Substitutions in a minibinder against head decoration protein D

A glutamate, carrying a negative charge right beside a patch of leucine, isoleucine and valine side chains, marks the binding site on bacteriophage lambda head decoration protein D, here from Alphaproteobacteria. The binder is a 63-residue miniprotein that lays two helices across this site. Every structure and outcome below is a computed prediction, untested by experiment.

Target sequence: MHGITDNLEIRVVGAPVANGSGINNASAIIDMAGYESVAFVATITDSAATGVATLAIQSSDTDGAAGMEAVEDTTATVTSAADDDLNSRALLSEIRKPGKRFVRAVRTSATANIAYGSVIAILTPHRRPAEKGATVAGAAFVSG

Starting binder: QEFKFNANFEFTKRMFKFFKKALEKLEKLKAENPDGEEGQEALEALQIAFKQLEEAVEAQEEQ

Modelled complex:
């Protein structure tokens, strides 16, 4: 029995972003056709006291930025209490069974400077049905 | 002050188990292709996330 996590796909979907207090950076768009879920990781490489870092998920029915709308309850946020307080920390957010096909992550900063590392997406494919005999196409080839 | 992400303990435990598996897979893939810059980026990010999740889960289990 394969665990669902054995089929994970890992992608780098956003480049590092230099220090700024008005960052608004969207990741590459992910086509969720064939996937059950995606989790995003955004690392923070520098923070100034009071800086607010967020990672949020948007989705769209179309493959493009113009149709993207925020997904409720997917915003991860943290406020830096002191300079460098958030260095080498991560924000995580996930969407499961998205109602719209195209998904991306958006990183923002406010109030004071935040710098980001890369954004990583971890995709879980739809579970292949494990029906007896139905999914053993290879066995049919072998004449089993 | 505890560091919070996407809200609740159930999410944190699920993500911890999920990231543990993702990290194990990526370490295997990185070993097969050690010169990949994208692989190193992903590995570092997953290690950071996994460590944070591990700490959060351990803090809860000590309750």
């Amino acid at each position: 029995m394969h665990g669902i996590t054995d089929n994970l796909e890992i992608r780098v979907v956003g480049a590092p972003v230099a220090n700024g207090s008005g960052i608004n950076n969207a990741s590459a768009i992910i086509d969720m056709a064939g996937y059950e879920s995606v989790a995003f990781v955004a690392t923070i490489t520098d923070s100034a006291a009071t800086g607010v870092a967020t990672l949020a998920i948007q989705s769209s029915d179309t493959d493009g930025a113009a149709g993207m709308e925020a997904v409720e309850d997917t915003t991860a946020t943290v406020t830096s209490a002191a300079d460098d307080d958030l260095n080498s920390r991560a924000l995580l957010s996930e969407i499961r069974k998205p109602g719209k096909r195209f998904v991306r992550a958006v990183r923002t900063s406010a109030t004071a400077n935040i710098a980001y590392g890369s954004v990583i997406a971890i995709l879980t494919p739809h579970r292949r049905p494990a029906e007896k005999g139905a999914t053993v196409a290879g066995a049919a080839f072998v004449s089993g | 002050q505890e560091f919070k992400f996407n809200a609740n303990f159930e999410f944190t435990k699920r993500m911890f188990k999920f990231f543990k598996k993702a990290l194990e897979k990526l370490e295997k893939l990185k070993a097969e292709n050690p010169d990949g810059e994208e692989g190193q980026e992903a590995l570092e990010a997953l290690q950071i996330a996994f460590k944070q999740l591990e700490e959060a889960v351990e803090a809860q289990e000590e309750q």

Each candidate carries substitutions in the binder and is compared with the working design, the best so far, which is initially the starting binder.

Problem. Glu24 and Lys28, in the first helix, make no lasting target contact. Which direction does predicted binding move with Glu24 to Lys and Lys28 to Arg?

Solution. Nowhere; it stays about flat. Neither new side chain engages the target, which probably explains the result, although binder Phe11 slips off target Glu94. The working design stands.

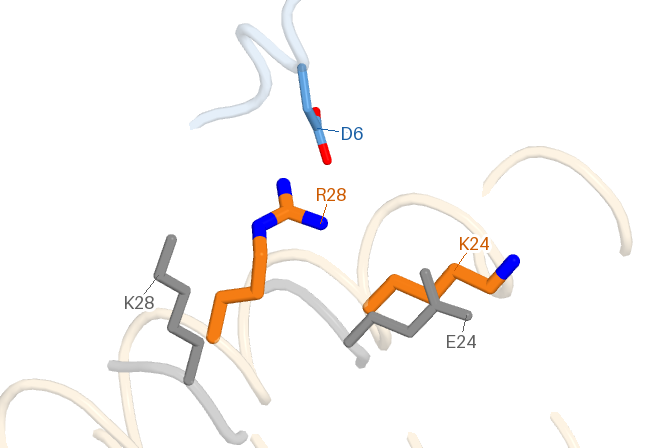
Lys28 to Arg and Glu24 to Lys with target Asp6, showing old side chains in gray, new ones in orange and target residues in blue. Here and below, any dashes link polar atoms that lie close in one sampled model; the discussion ignores those that don't recur across predictions.

Problem. Phe3 has no steady partner, while Gln52, in the second helix, lies against target Arg89 and Ala90 and hydrogen-bonds to the Ala90 backbone. Could Phe3 to Val and Gln52 to Glu give a tighter predicted hold?

Solution. No, a far looser one, with no reliable placement on the target. Glutamate lacks glutamine's hydrogen-bond donor, a possible cause, though the two substitutions cannot be separated.

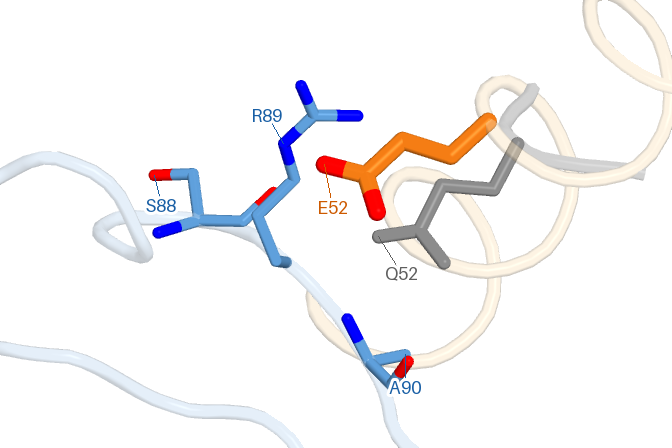
Gln52 to Glu, overlaid on the working design's pose, with target Ser88, Arg89 and Ala90.

Problem. Lys25 hydrogen-bonds to the backbone of target Asp6 and Leu8, Ala45 rests on target Ile120, and Glu55 grazes target Arg89. Are Lys25 to Gln, Ala45 to Asn and Glu55 to Phe deleterious to predicted binding?

Solution. Yes, severely. Gln25 keeps only the Leu8 contacts, and Phe55 finds no partner. Asn45 adds contact with target Thr43 and hydrogen bonds to Ser118, but burying its polar amide against Ile120 may be costly.

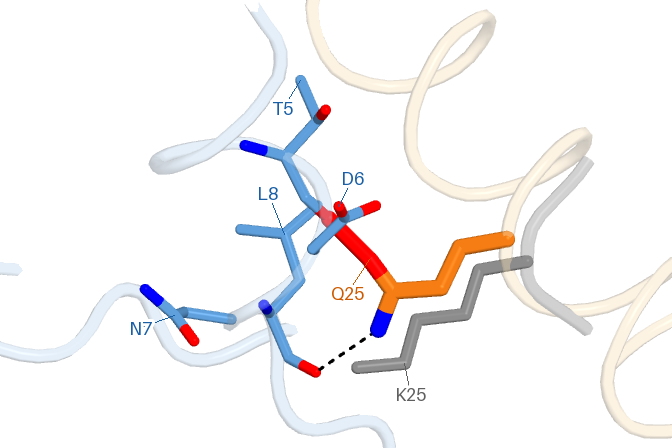
Lys25 to Gln with target Thr5, Asp6, Asn7 and Leu8.

Problem. In the first helix, Phe3 is unengaged, Phe11 leans on target Glu94, and Arg14 forms a salt bridge with Glu94 close to the like-charged target Arg96. In which direction do Phe3 to Met, Phe11 to Trp and Arg14 to Gln push predicted binding?

Solution. Nowhere; it stays roughly put. Met3 remains free and Gln14 only brushes Arg96. Trp11 hydrogen-bonds to Glu94 and covers target Ala139, Ala140 and Phe141, perhaps offsetting the lost salt bridge.

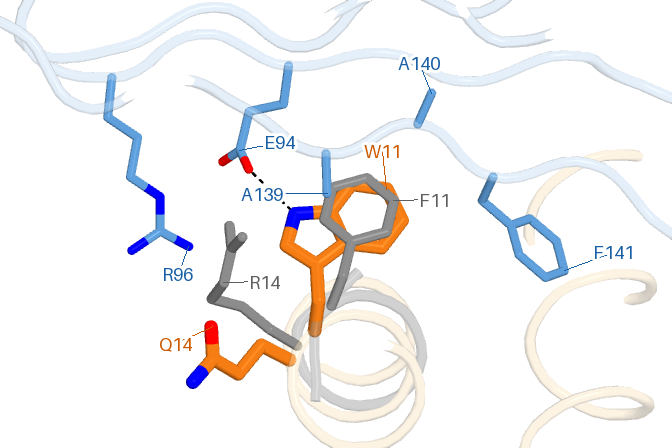
Phe11 to Trp and Arg14 to Gln with target Glu94, Arg96, Ala139, Ala140 and Phe141.

Problem. Arg14 pairs with target Glu94, and Lys21 touches target Thr5. Would Arg14 to Glu and Lys21 to Met leave the binder binding any differently, as modelled?

Solution. Yes, far more weakly, and its position becomes uncertain. Unlike neutral glutamine, Glu14 would set a negative charge against Glu94. Repulsion is a plausible cause, though Met21 may contribute.

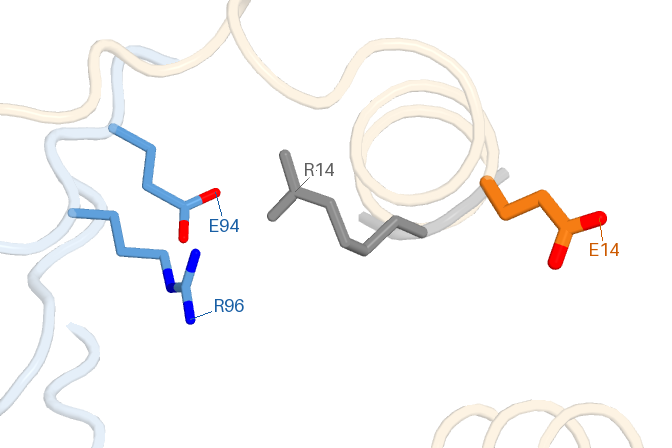
Arg14 to Glu with target Glu94 and Arg96.

Problem. Phe3 and Asn6 make no regular contact, while Leu46, in the second helix, meets target Ile122. Which direction does predicted binding move with Phe3 to Lys, Asn6 to His and Leu46 to Val?

Solution. Steeply downward, and no dependable pose emerges. Valine is shorter than leucine and less suited to helices, so it may loosen this hydrophobic contact, but its effect is not isolated.

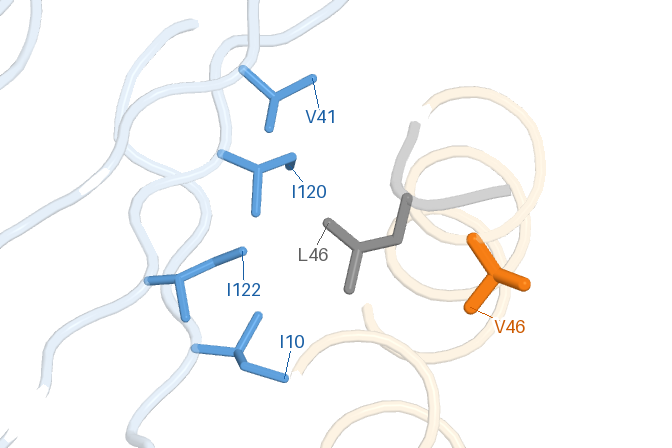
Leu46 to Val, overlaid on the working design's pose, with target Ile10, Val41, Ile120 and Ile122.

Problem. Phe3 and Phe5 have no steady partners, and Gln52 hydrogen-bonds to the backbone of target Ala90. Could Phe3 to Trp, Phe5 to Tyr and Gln52 to Ile tighten the predicted hold?

Solution. No, it is much looser, and the binder cannot be placed with confidence. Isoleucine's side chain cannot hydrogen-bond, which again suggests that the glutamine amide matters.

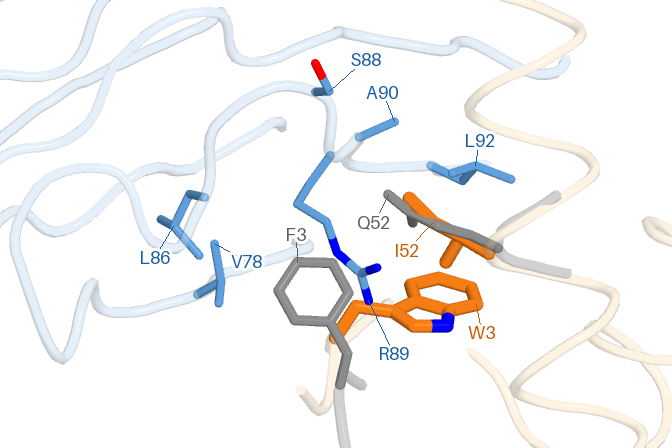
Gln52 to Ile and Phe3 to Trp with target residues including Ser88, Arg89, Ala90 and Leu92.

Problem. Lys21 touches target Thr5, Lys25 bonds to the backbone of target Asp6 and Leu8, and Ala49 sits on target Val41 and Leu92. Are Lys21 to Arg, Lys25 to Thr and Ala49 to Gly deleterious to predicted binding?

Solution. Yes, strongly, leaving no trustworthy pose. Threonine is probably too short to reach that backbone, while glycine removes a methyl group and tends to destabilize helices. Either could hide the effect of Arg21.

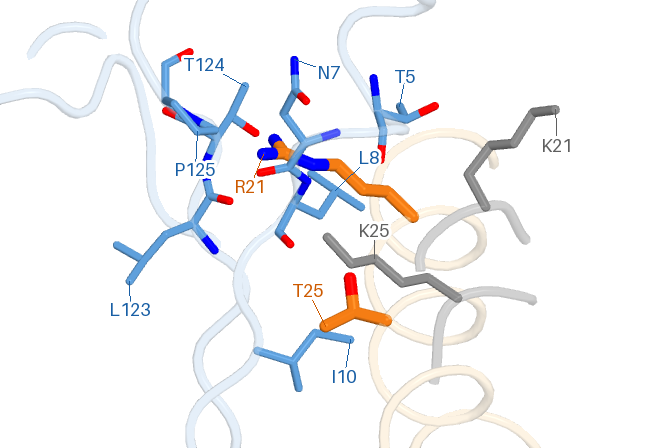
Lys25 to Thr and Lys21 to Arg, overlaid on the working design's pose, with target residues including Thr5, Asn7, Leu8 and Ile10.

Problem. Phe3 and Ala7 are unengaged, while Gln52 contacts target Arg89 and Ala90. In which direction do Phe3 to Tyr, Ala7 to Tyr and Gln52 to Thr push predicted binding?

Solution. Far downward. Tyr3 reaches target Phe141 and Ser143, and Tyr7 stays free. Thr52 shifts to target Val142 and Ser143, apparently a poor exchange for the Ala90 hydrogen bond.

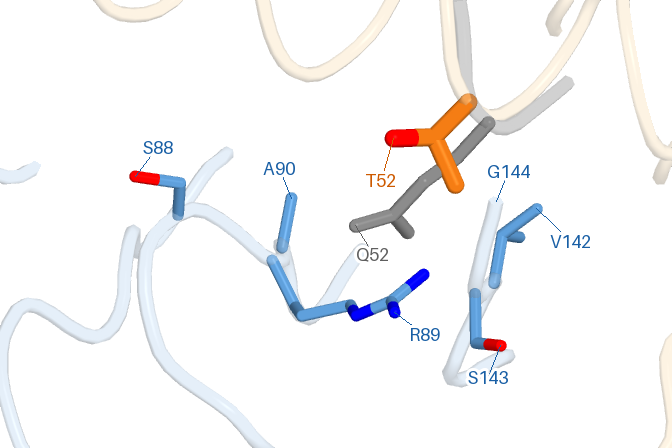
Gln52 to Thr with target Ser88, Arg89, Ala90, Val142, Ser143 and Gly144.

Problem. In the first helix, Phe5 is free, Phe18 lies on target Leu8 and Ile122, and Phe19 covers target Val41, Leu92 and Ile122. Would Phe5 to Asn, Phe18 to Trp and Phe19 to Tyr change predicted binding?

Solution. Yes, it is much weaker. Asn5 reaches target Ser143 and Gly144, and Tyr19 adds Ala39, but Trp18 abandons its hydrophobic partners for Arg96, and binder Phe11 leaves Glu94. The larger side chains may crowd this patch.

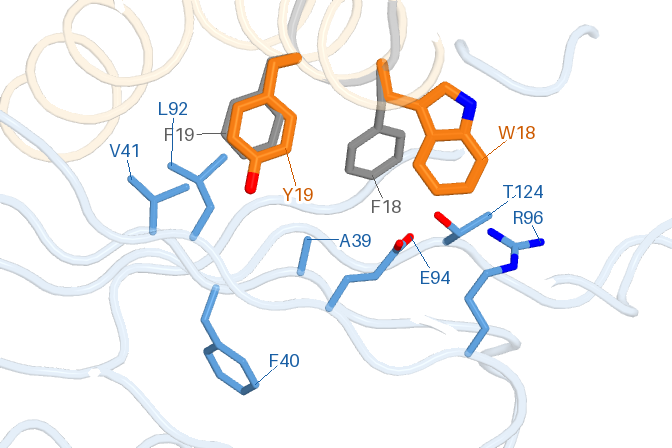
Phe18 to Trp and Phe19 to Tyr with target residues including Ala39, Val41, Leu92 and Arg96.

Problem. Phe18 contacts target Leu8 and Ile122, and Gln52 contacts target Arg89 and Ala90. Which direction does predicted binding move with Phe18 to Leu and Gln52 to Thr?

Solution. Downward. Leu18 keeps both partners, whereas Thr52 trades its partners for target Val142. Threonine is the likelier culprit, since every candidate replacing Gln52 has fared worse.

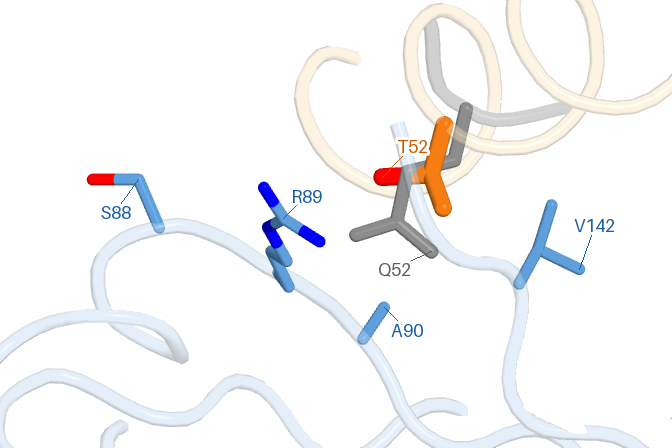
Gln52 to Thr with target Ser88, Arg89, Ala90 and Val142.

Problem. Phe19 covers target Val41, Leu92 and Ile122, while Lys28 has no lasting contact. Could Phe19 to Val and Lys28 to Arg give a tighter predicted hold?

Solution. Yes, a tighter hold. Val19 only skims Leu92 and Ile122, and Arg28 forms a salt bridge with target Asp6. Binder Phe11, Met15 and Ala22 gain contacts with target Leu92, Ala39 and Ile10 respectively, while Phe18, Leu46 and Ala49 lose some. Arg28 brought no gain alongside Lys24, so the smaller residue at 19 may let the helix settle differently. This candidate becomes the working design.

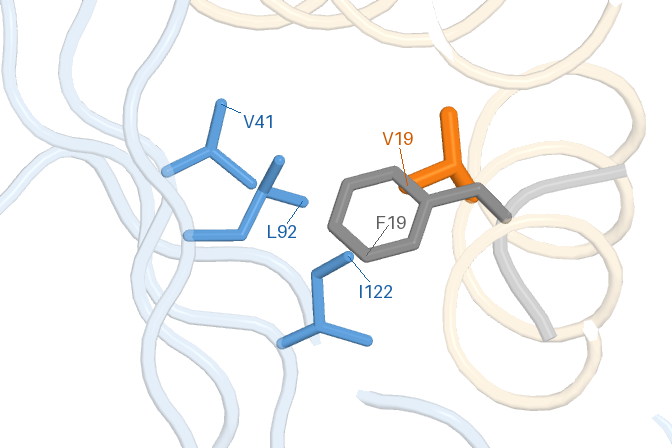
Phe19 to Val with target Val41, Leu92 and Ile122.

Problem. Phe3 and Phe5 are unengaged, and Ala42, in the second helix, rests on target Ile120. Are Phe3 to Tyr, Phe5 to Tyr and Ala42 to Ser deleterious to predicted binding?

Solution. No, they are about neutral. The tyrosines find no partner, and Ser42 keeps the Ile120 contact, probably because it remains small. The working design stands.

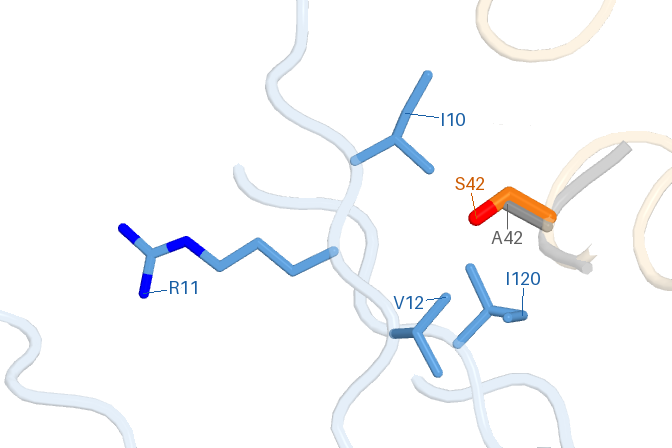
Ala42 to Ser with target Ile10, Arg11, Val12 and Ile120.

Problem. Phe18 now only grazes target Leu8, Glu94, Ile122 and Thr124, Lys21 brushes target Asp6 and Leu8, and Ala45 rests on target Ile120. In which direction do Phe18 to Leu, Lys21 to Arg and Ala45 to Ile push predicted binding?

Solution. Upward. Leu18 nestles against Leu8 and Ile122, while Arg21 lies along Leu8 and forms a salt bridge with Asp6. Ile45 spans target Val41, Thr43, Ser118 and Ile120, a largely nonpolar surface that seems to suit it better than asparagine. Any of the three may contribute, and all enter the working design.

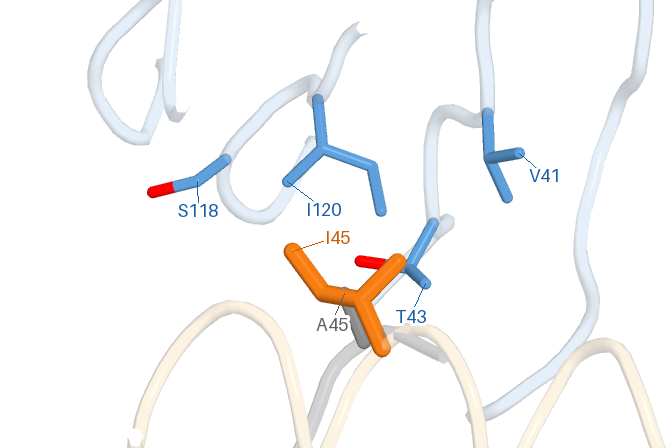
Ala45 to Ile with target Val41, Thr43, Ser118 and Ile120.

Problem. Phe5 is free, Leu26 touches target Ile10, and Ala42 now just skims target Ile10, Val12 and Ile120. Would Phe5 to Tyr, Leu26 to Val and Ala42 to Ser change predicted binding?

Solution. Essentially no. Tyr5 stays free and the other two keep their contacts, so these positions appear to tolerate conservative changes. None is carried forward.

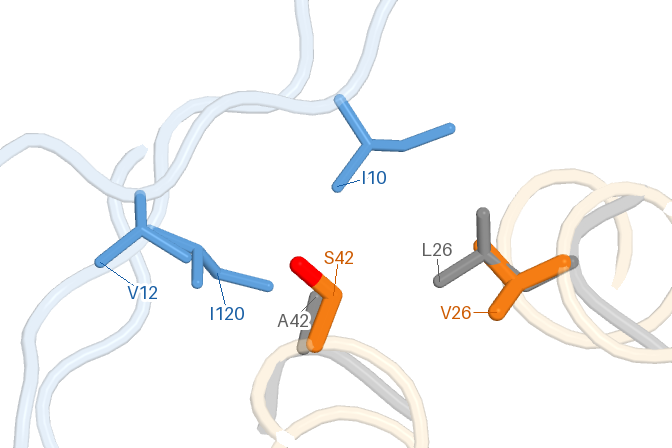
Ala42 to Ser and Leu26 to Val with target Ile10, Val12 and Ile120.

Problem. Ala22 sits on target Ile10 and Ile122, Leu26 touches Ile10, and Glu41 hydrogen-bonds to target Ser118. Which direction does predicted binding move with Ala22 to Asp, Leu26 to Val and Glu41 to Tyr?

Solution. Sharply downward, with no convincing placement. Val26 was tolerated before, so suspicion falls on Asp22, which would bury a charge against two isoleucines, and on Tyr41, which may disrupt the Ser118 bond.

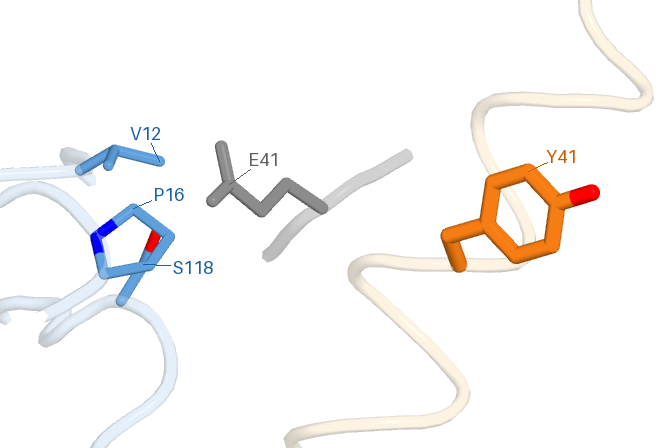
Glu41 to Tyr, overlaid on the working design's pose, with target Val12, Pro16 and Ser118.

The best design carries Phe18 to Leu, Phe19 to Val, Lys21 to Arg, Lys28 to Arg and Ala45 to Ile. It is predicted to bind far better than the starting binder, with a confidently modelled interface.

Final binder: QEFKFNANFEFTKRMFKLVKRALEKLERLKAENPDGEEGQEALEILQIAFKQLEEAVEAQEEQ

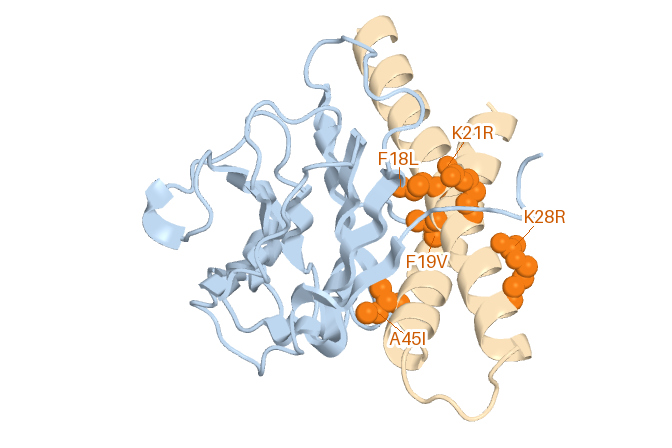
The whole final complex, with the target in pale blue, the binder in pale orange and the changed side chains as orange spheres.

The predictions favor moderately sized nonpolar side chains over the target's hydrophobic patch: binder Leu18 on Leu8 and Ile122, Ala22 on Ile10 and Ile122, and Ile45 and Leu46 on Ile120, with a small valine at 19. Binder Phe11 and Met15 cover the area around target Glu94.

Around that core, they favor binder Arg14 opposite Glu94, Arg21 opposite Asp6, Lys25 reaching the backbone of Asp6 and Leu8, Glu41 bonding to Ser118, and Gln52 bonding to the Ala90 backbone. Although these inferences come from combined substitutions, the predictions argue against replacing Gln52, placing acids at binder positions 14 or 22, enlarging the rings at 18 and 19, and shortening Lys25, Leu46 or Ala49.